Scientist: The target is a dinitrogenase iron-molybdenum cofactor biosynthesis domain-containing protein from Nautiliaceae.

Target sequence: MKIVITSNGEFIGSKFCPHFEECKYLIVYDTKTKLYGARKSPSFNTKNILTLTKFLKQIYIKNIITGKKINDKFFKVFIPTKKDITVEEAIIDFLESYNF

Starting minibinder sequence: MSRAEEELLELLSSILALVVDDPERVRRYAAELARGVIAAGSADEAAEGVLAGVQAAHAQEPGVVSFPDPEEVKELVRRAYRDVMRERGRLQ

Co-folded model of the target and the binder:
């Protein structure tokens, strides 16, 4: 399963960014392989939410870890319960909730 | 297509999707890499071929700023290669 996590940096140890369309980086993580890559967010400069949702649909990523709900039924959004966490900590929080 | 070949294609698509944004290019590159894996003479040859192909695809993607762990990519490909070869040996 591929998920996207909104981030302040390009690494899994970077700070999780709760601000969906305002984040600087997107971490693409594959839960099966545990591999990840990073991209600069296409919405960082414009802060346009539709730019980001269009991009995520184009790459077929439905599972998002970010700080707010998205008003679009295509996406399944997980909002971490803890603040000031890393991307890796947000992924662990998500995976623990998914097993329940 | 066999189960092991389907799993290989899924794996290669998943790896490429980390570094390639266009789903059509992911699909085409994954199919090309899968044929290369099946044609390889060893698991190491298959793994090195996939890594080189993914690195080339990454170099063409200016928005992708980080590459997945090369050693993990190679180990996943070696495993997939062995599964395909084992399955093909049973079909002879």
């Amino acid at each position: 399963m591929k998920i996207v996590i909104t981030s302040n940096g390009e690494f899994i140890g970077s700070k999780f960014c709760p601000h969906f369309e305002e984040c600087k980086y997107l971490i693409v993580y594959d839960t099966k392989t545990k591999l990840y890559g990073a991209r600069k967010s296409p919405s960082f400069n414009t802060k346009n939410i539709l730019t980001l949702t269009k991009f995520l649909k184009q790459i077929y990523i439905k599972n998002i870890i970010t700080g707010k709900k998205i008003n679009d039924k295509f996406f399944k959004v997980f909002i971490p319960t803890k603040k000031d966490i890393t991307v890796e900590e947000a992924i662990i929080d998500f995976l623990e909730s998914y097993n329940f | 297509m066999s189960r092991a070949e389907e799993e290989l294609l899924e794996l290669l698509s998943s790896i490429l999707a980390l570094v390639v944004d266009d789903p059509e290019r992911v699909r085409r590159y994954a199919a090309e890499l899968a044929r290369g894996v099946i044609a390889a003479g060893s698991a190491d040859e298959a793994a090195e071929g996939v890594l080189a192909g993914v690195q080339a695809a990454h170099a063409q993607e200016p928005g992708v700023v980080s590459f997945p762990d090369p050693e993990e990519v190679k180990e996943l490909v070696r495993r997939a290669y062995r599964d395909v070869m084992r399955e093909r040996g049973r079909l002879q």

Colleague: The structures and binding effects, however reasonable they look, are computed predictions rather than measurements.

Scientist: With the starting binder as the template, what does E72W in helix 4 do?

Colleague: Computed binding stays about the same, so the template is unchanged. The glutamate rests against target L35, and tryptophan keeps that contact while adding a hydrogen bond to the backbone of target T33. Elsewhere, binder D21 gains contact with target I59 and binder P23 loses target Y60, so the changes may cancel.

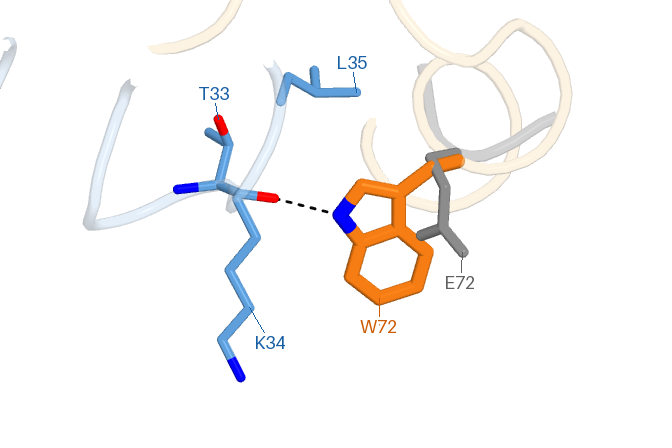
E72W with target T33, K34 and L35, showing the old side chain in gray, the new one in orange and target residues in blue. Dashes in these pictures mark polar contacts in a single prediction; the discussion ignores those that don't recur across predictions.

Scientist: What about G63D, in a binder loop?

Colleague: It is predicted to strengthen binding, and this design becomes the template. Both residues make a backbone-to-backbone hydrogen bond with target K40. Nearby, binder S66 now pairs its backbone with target A38 and lies against it, while binder A17 loses a hydrogen bond to target R39. The aspartate adds no contact of its own, so the benefit may come from replacing a flexible glycine.

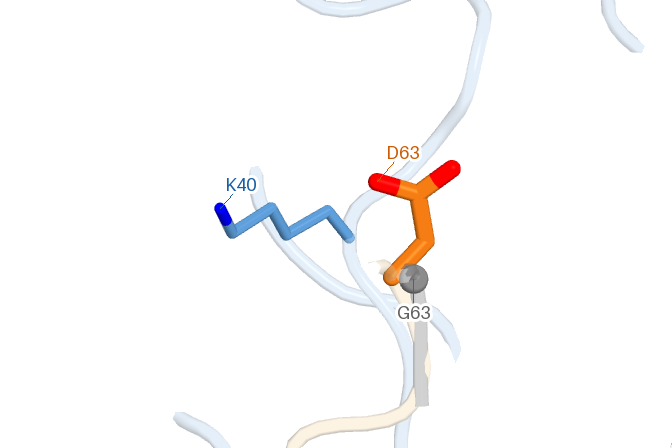
G63D beside target K40.

Scientist: And reversing a charge in the binder's helix 1, with E10K?

Colleague: Predicted affinity is lower, so glutamate stays. Neither side chain holds a steady target contact in this comparison. Binder E10 does form a salt bridge with target K32 in the starting complex, which suggests that lysine meets an unfavorable positive charge there.

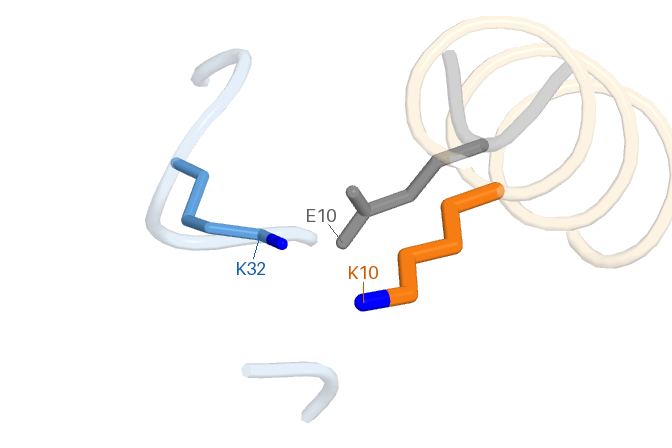
Binder substitution E10K with target K32.

Scientist: How does the design with R27A in helix 2 and P62E in the loop fare?

Colleague: Computed binding drops sharply, and neither substitution is kept. Binder position 27 has no lasting contact with the target either way, and P62E removes only a glancing contact with target K40. The contacts don't explain so large a loss, and either substitution could be responsible.

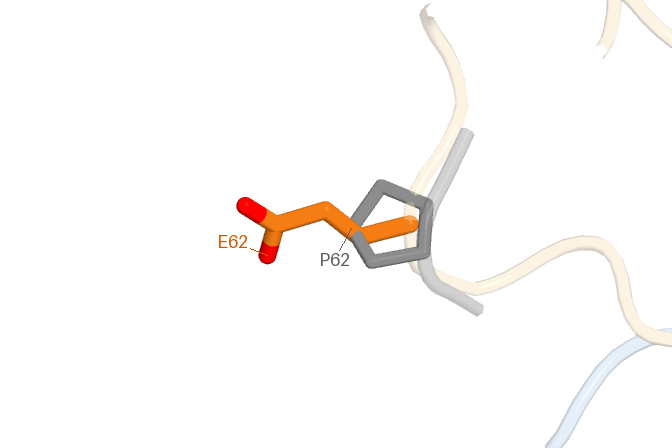
P62E, with no target residue near enough to be drawn.

Scientist: What happens with two loop substitutions, D63A and F67M?

Colleague: Together they are predicted to stabilize the complex, and both enter the template. Alanine preserves the backbone hydrogen bond to target K40, and methionine only grazes target Y36, as phenylalanine does. The contacts reveal neither the reason nor which substitution helps, but the bond to K40 evidently needs no acidic side chain.

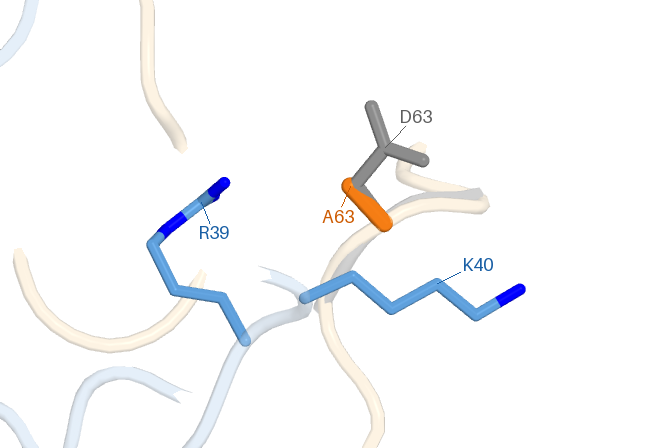
D63A with target R39 and K40.

Scientist: Suppose S14G in helix 1 is combined with P68E in the loop.

Colleague: That design is much less likely to bind, by the model, and is set aside. Binder S14 hydrogen-bonds to target K2 and D30, whereas glycine hardly reaches K2. Glutamate at 68 retains the proline's contact with target L35 and adds packing and a backbone hydrogen bond with target Y36. Lost polar contacts, a helix loosened by glycine or a loop deprived of its proline could outweigh those additions.

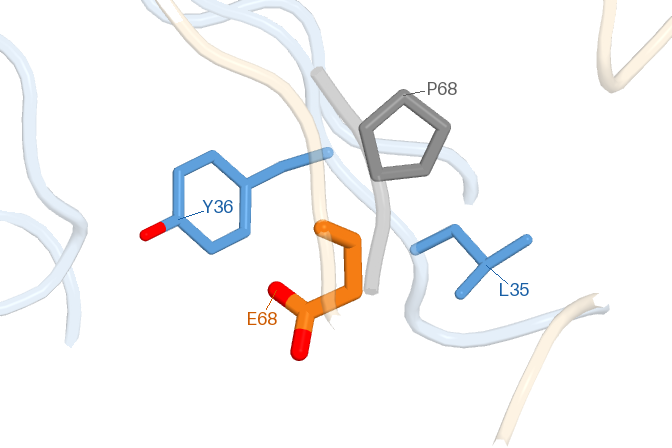
P68E with target L35 and Y36.

Scientist: What does P68I do by itself?

Colleague: It is predicted to weaken binding greatly, so proline stays. The proline sits against target L35, but with isoleucine the binder cannot be placed reliably on the target. Since isoleucine is also hydrophobic, the way the proline ring restricts the backbone may be what matters.

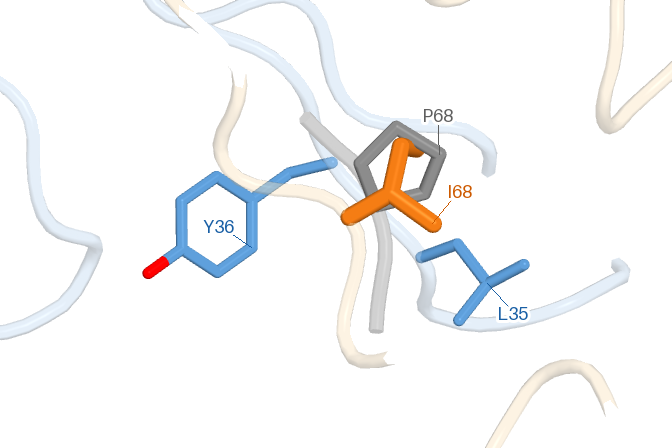
P68I with target L35 and Y36.

Scientist: And if P68I comes with V73F in helix 4?

Colleague: Predicted affinity is again far below the template's, and both are dropped. Binder V73 makes only faint contact with target L35 in the template, and the variant has no dependable bound arrangement to inspect. A larger hydrophobic side chain at 73 does not make up for replacing the proline.

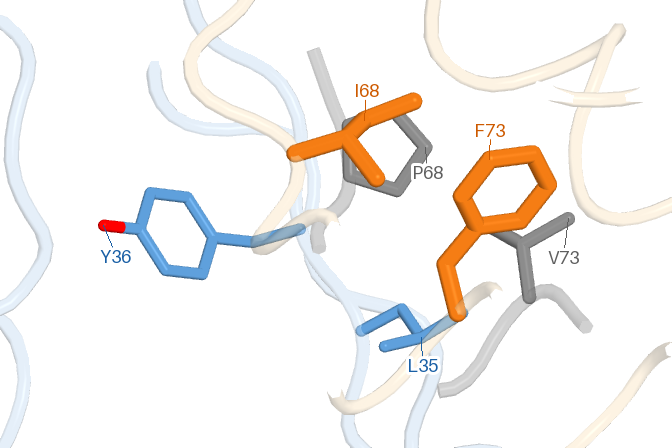
P68I and V73F with target L35 and Y36.

Scientist: How about S14D in helix 1 with E72R in helix 4?

Colleague: Computed binding goes up, making this the template. In place of the serine's hydrogen bonds, aspartate forms salt bridges with target K2 and K32, plus a hydrogen bond to K2 involving the backbone. It sits near the like charge of target D30, which the lysines plausibly offset. Arginine at 72 stays against target L35 and adds a hydrogen bond to the backbone of target T33. Both look useful, but their contributions cannot be separated.

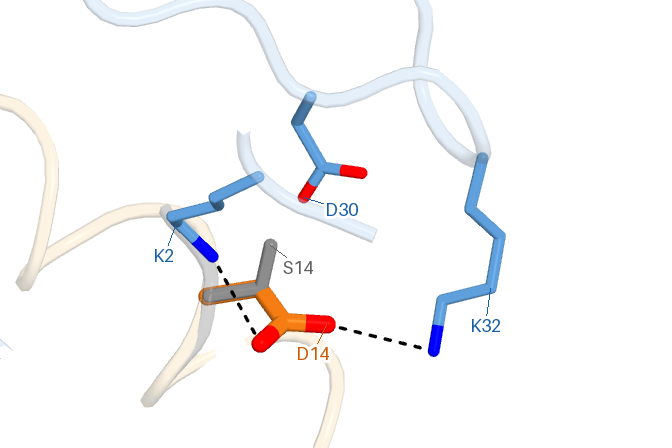
S14D with target K2, D30 and K32.

Scientist: What follows from D21E and D69R, both at loop positions?

Colleague: The pair is predicted to destabilize the complex and is not carried forward. Either acid at binder position 21 forms a salt bridge with target R39 and lies against target F55, while either residue at 69 only skims target L35. Contacts shift a little around binder V65 and S66, but nothing clearly accounts for the loss.

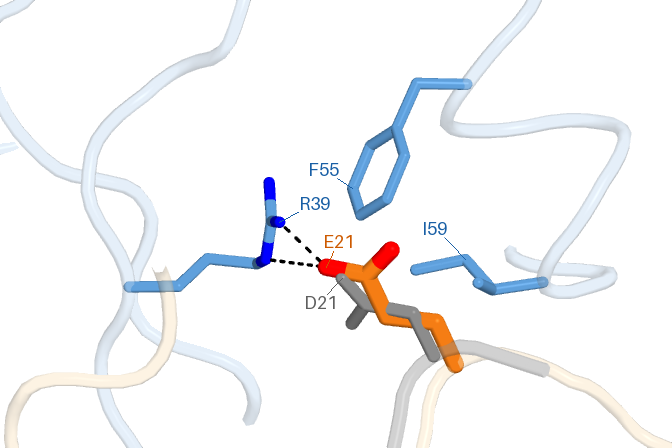
D21E with target R39, F55 and I59.

Scientist: What about V64K in the loop?

Colleague: By the model, it makes the design less likely to bind, so valine remains. Valine lightly brushes target A38 and R39. Lysine makes fuller contact with R39, but this brings two positive charges together, and the repulsion probably costs more than the packing gives.

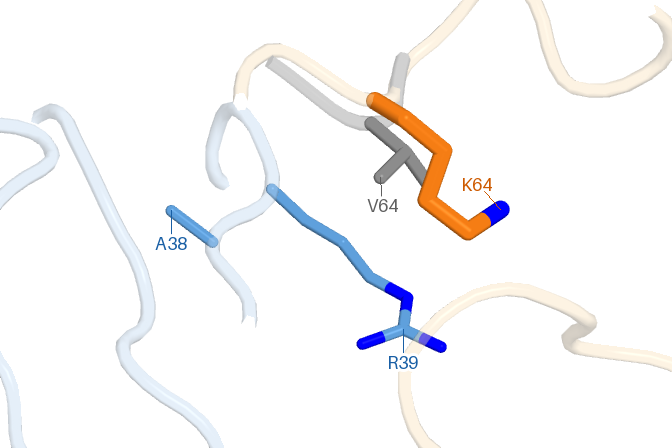
V64K with target A38 and R39.

Scientist: And the loop substitutions D21H and A63S together?

Colleague: Computed binding falls steeply, and the template stands. No trustworthy placement of the binder emerges, so the new contacts are unknown. Histidine lacks the negative charge that binder D21 offers target R39, a plausible cause. However, serine might also disturb the loop where binder A63 bonds to the backbone of target K40.

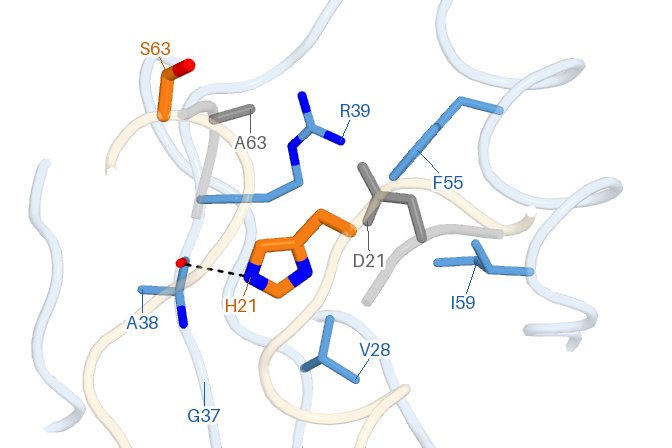
D21H and A63S with target V28, G37, A38, R39, F55 and I59.

Scientist: What do P62K and P68F do in the loop?

Colleague: They are predicted to weaken binding, and both prolines are retained. Lysine loses the slight contact with target K40. Phenylalanine still meets target L35, but binder I15 and L76 both lose their hold on that leucine, despite gains elsewhere for binder L18 and D21. The bulky ring may crowd out its neighbors, though P62K could contribute too.

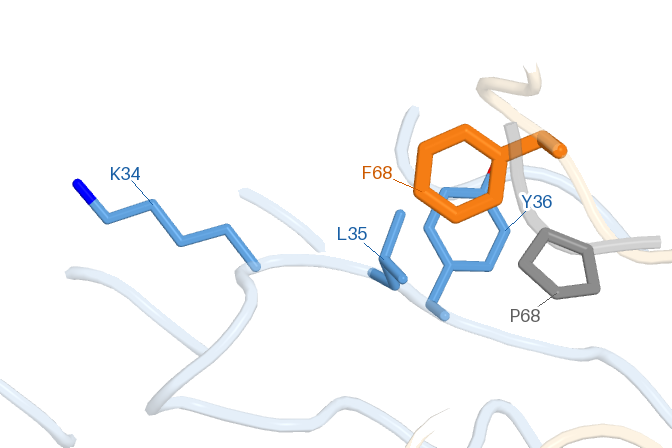
P68F with target K34, L35 and Y36.

Scientist: How does A17H in helix 1 fare alongside V73I in helix 4?

Colleague: Predicted affinity is essentially unchanged, so neither is adopted. Alanine scarcely reaches target K2, whereas histidine lies against target K2 and I61 and hydrogen-bonds to the backbone of target I59. Isoleucine contacts target L35, as valine does in this template. The added contacts bring no net gain, perhaps because burying a polar histidine has its own cost.

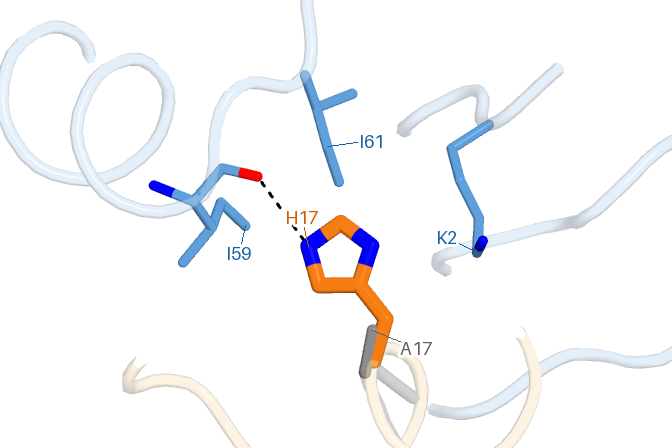
A17H with target K2, I59 and I61.

Scientist: What does D21E do on its own?

Colleague: Computed binding goes down, and aspartate is kept. The salt bridge with target R39 and the contact with target F55 both persist, so the contacts alone give no reason. Glutamate's extra methylene may make the same interactions harder to hold, which could also underlie the result with D69R.

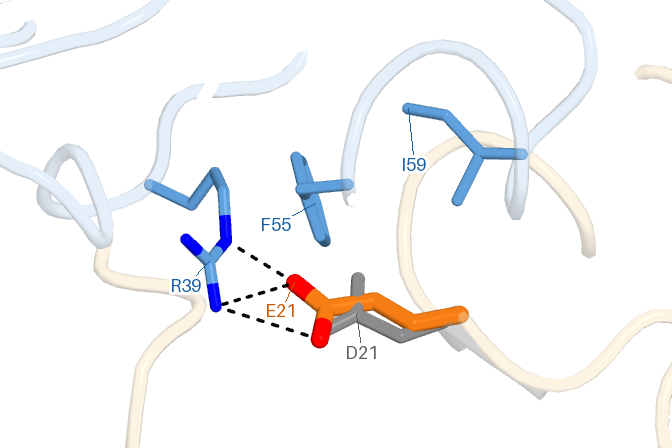
D21E beside target R39, F55 and I59.

Scientist: And exchanging isomers in helix 1, with I15L?

Colleague: That is predicted to destabilize the complex severely, so isoleucine stays. Isoleucine nestles against target L35, while leucine makes only marginal contact, and binder V73 loses its contact with L35 as well. The side chains are the same size, so the position of the branch appears to matter to this hydrophobic cluster.

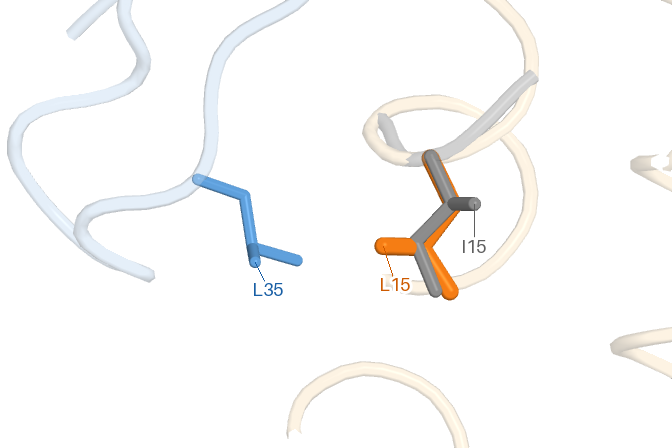
I15L with target L35.

Scientist: What about D14G with L18M, both in helix 1?

Colleague: Predicted affinity is much lower, and neither is kept. Glycine gives up the salt bridges to target K2 and K32. Methionine keeps the leucine's contacts with target L35 and Y36, but trades target K2 and V28 for D30. Both designs with glycine at 14 fare badly, which casts suspicion on it, although each carries a second substitution.

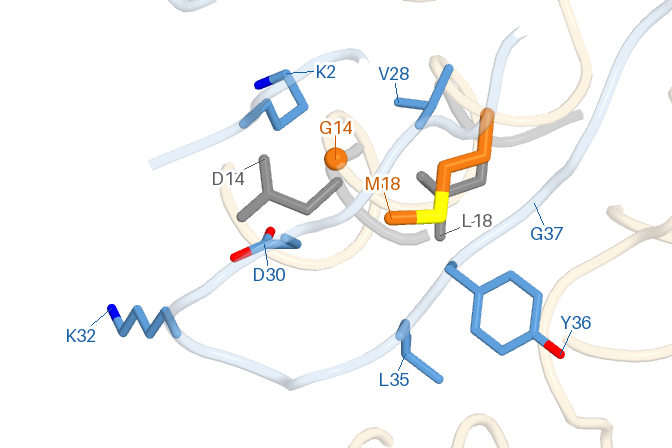
L18M and D14G with target K2, V28, D30, K32, L35, Y36 and G37.

Scientist: What does V65T do in the loop?

Colleague: Computed binding holds about level, and valine stays. Threonine has a similar shape and preserves the backbone hydrogen bond with target A38 and the contacts with target E10, Y25 and K40. It gains a hydrogen bond to target E10 but loses packing against A38, apparently an even exchange.

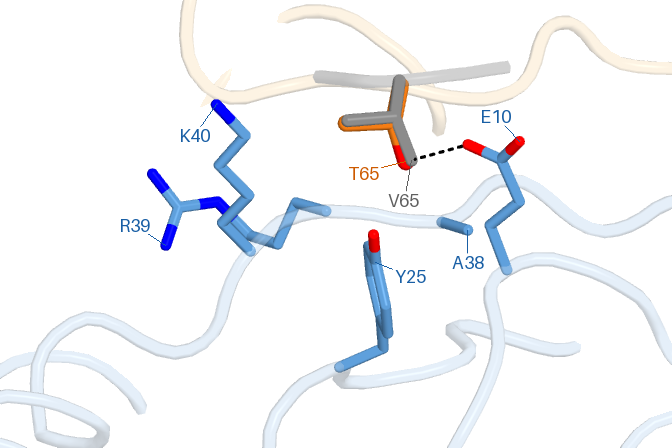
V65T with target E10, Y25, A38, R39 and K40.

Scientist: Which design is best overall?

Colleague: The template carrying S14D, G63A, F67M and E72R relative to the start. Its predicted affinity is far higher than the starting binder's, and its interface is modelled with confidence.

Its sequence: MSRAEEELLELLSDILALVVDDPERVRRYAAELARGVIAAGSADEAAEGVLAGVQAAHAQEPAVVSMPDPERVKELVRRAYRDVMRERGRLQ

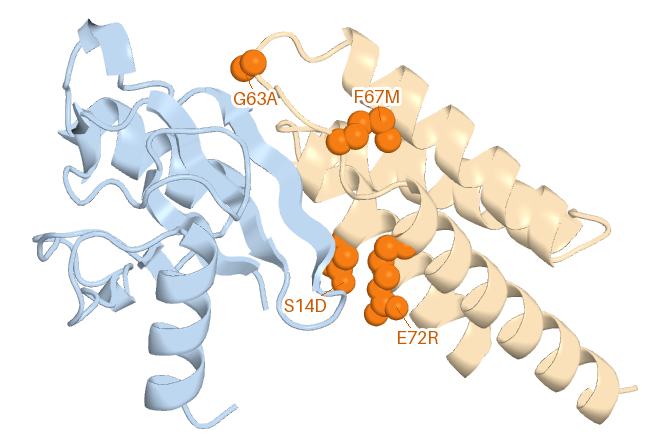
The whole final complex, with the target in pale blue, the binder in pale orange and side chains that differ from the start as orange spheres.

Scientist: So what does this target want from a binder?

Colleague: The predictions favor a closely fitted cluster around L35 on a target strand, supplied by binder I15, L18, P68, V73 and L76, along with R72. Shape seems to count as much as hydrophobicity: isoleucine is preferred to leucine at 15, and every design replacing proline at 68 has lower computed binding.

Around that cluster, they favor acids facing the target's positive charges, with aspartate at 14 for target K2 and K32, and aspartate rather than glutamate at 21 for target R39. The support for D14 is shared with R72, which reaches the backbone of target T33.

They also favor a loop that pairs its backbone with target A38 and K40 through binder positions 63, 65 and 66. Aspartate at 63, or alanine together with M67, is preferred to glycine, and valine or threonine serves at 65.

They argue against lysine at binder positions 10 and 64, near target K32 and R39. Glycine at 14, histidine at 21 and replacing P62 also look risky, though those appear only in paired substitutions.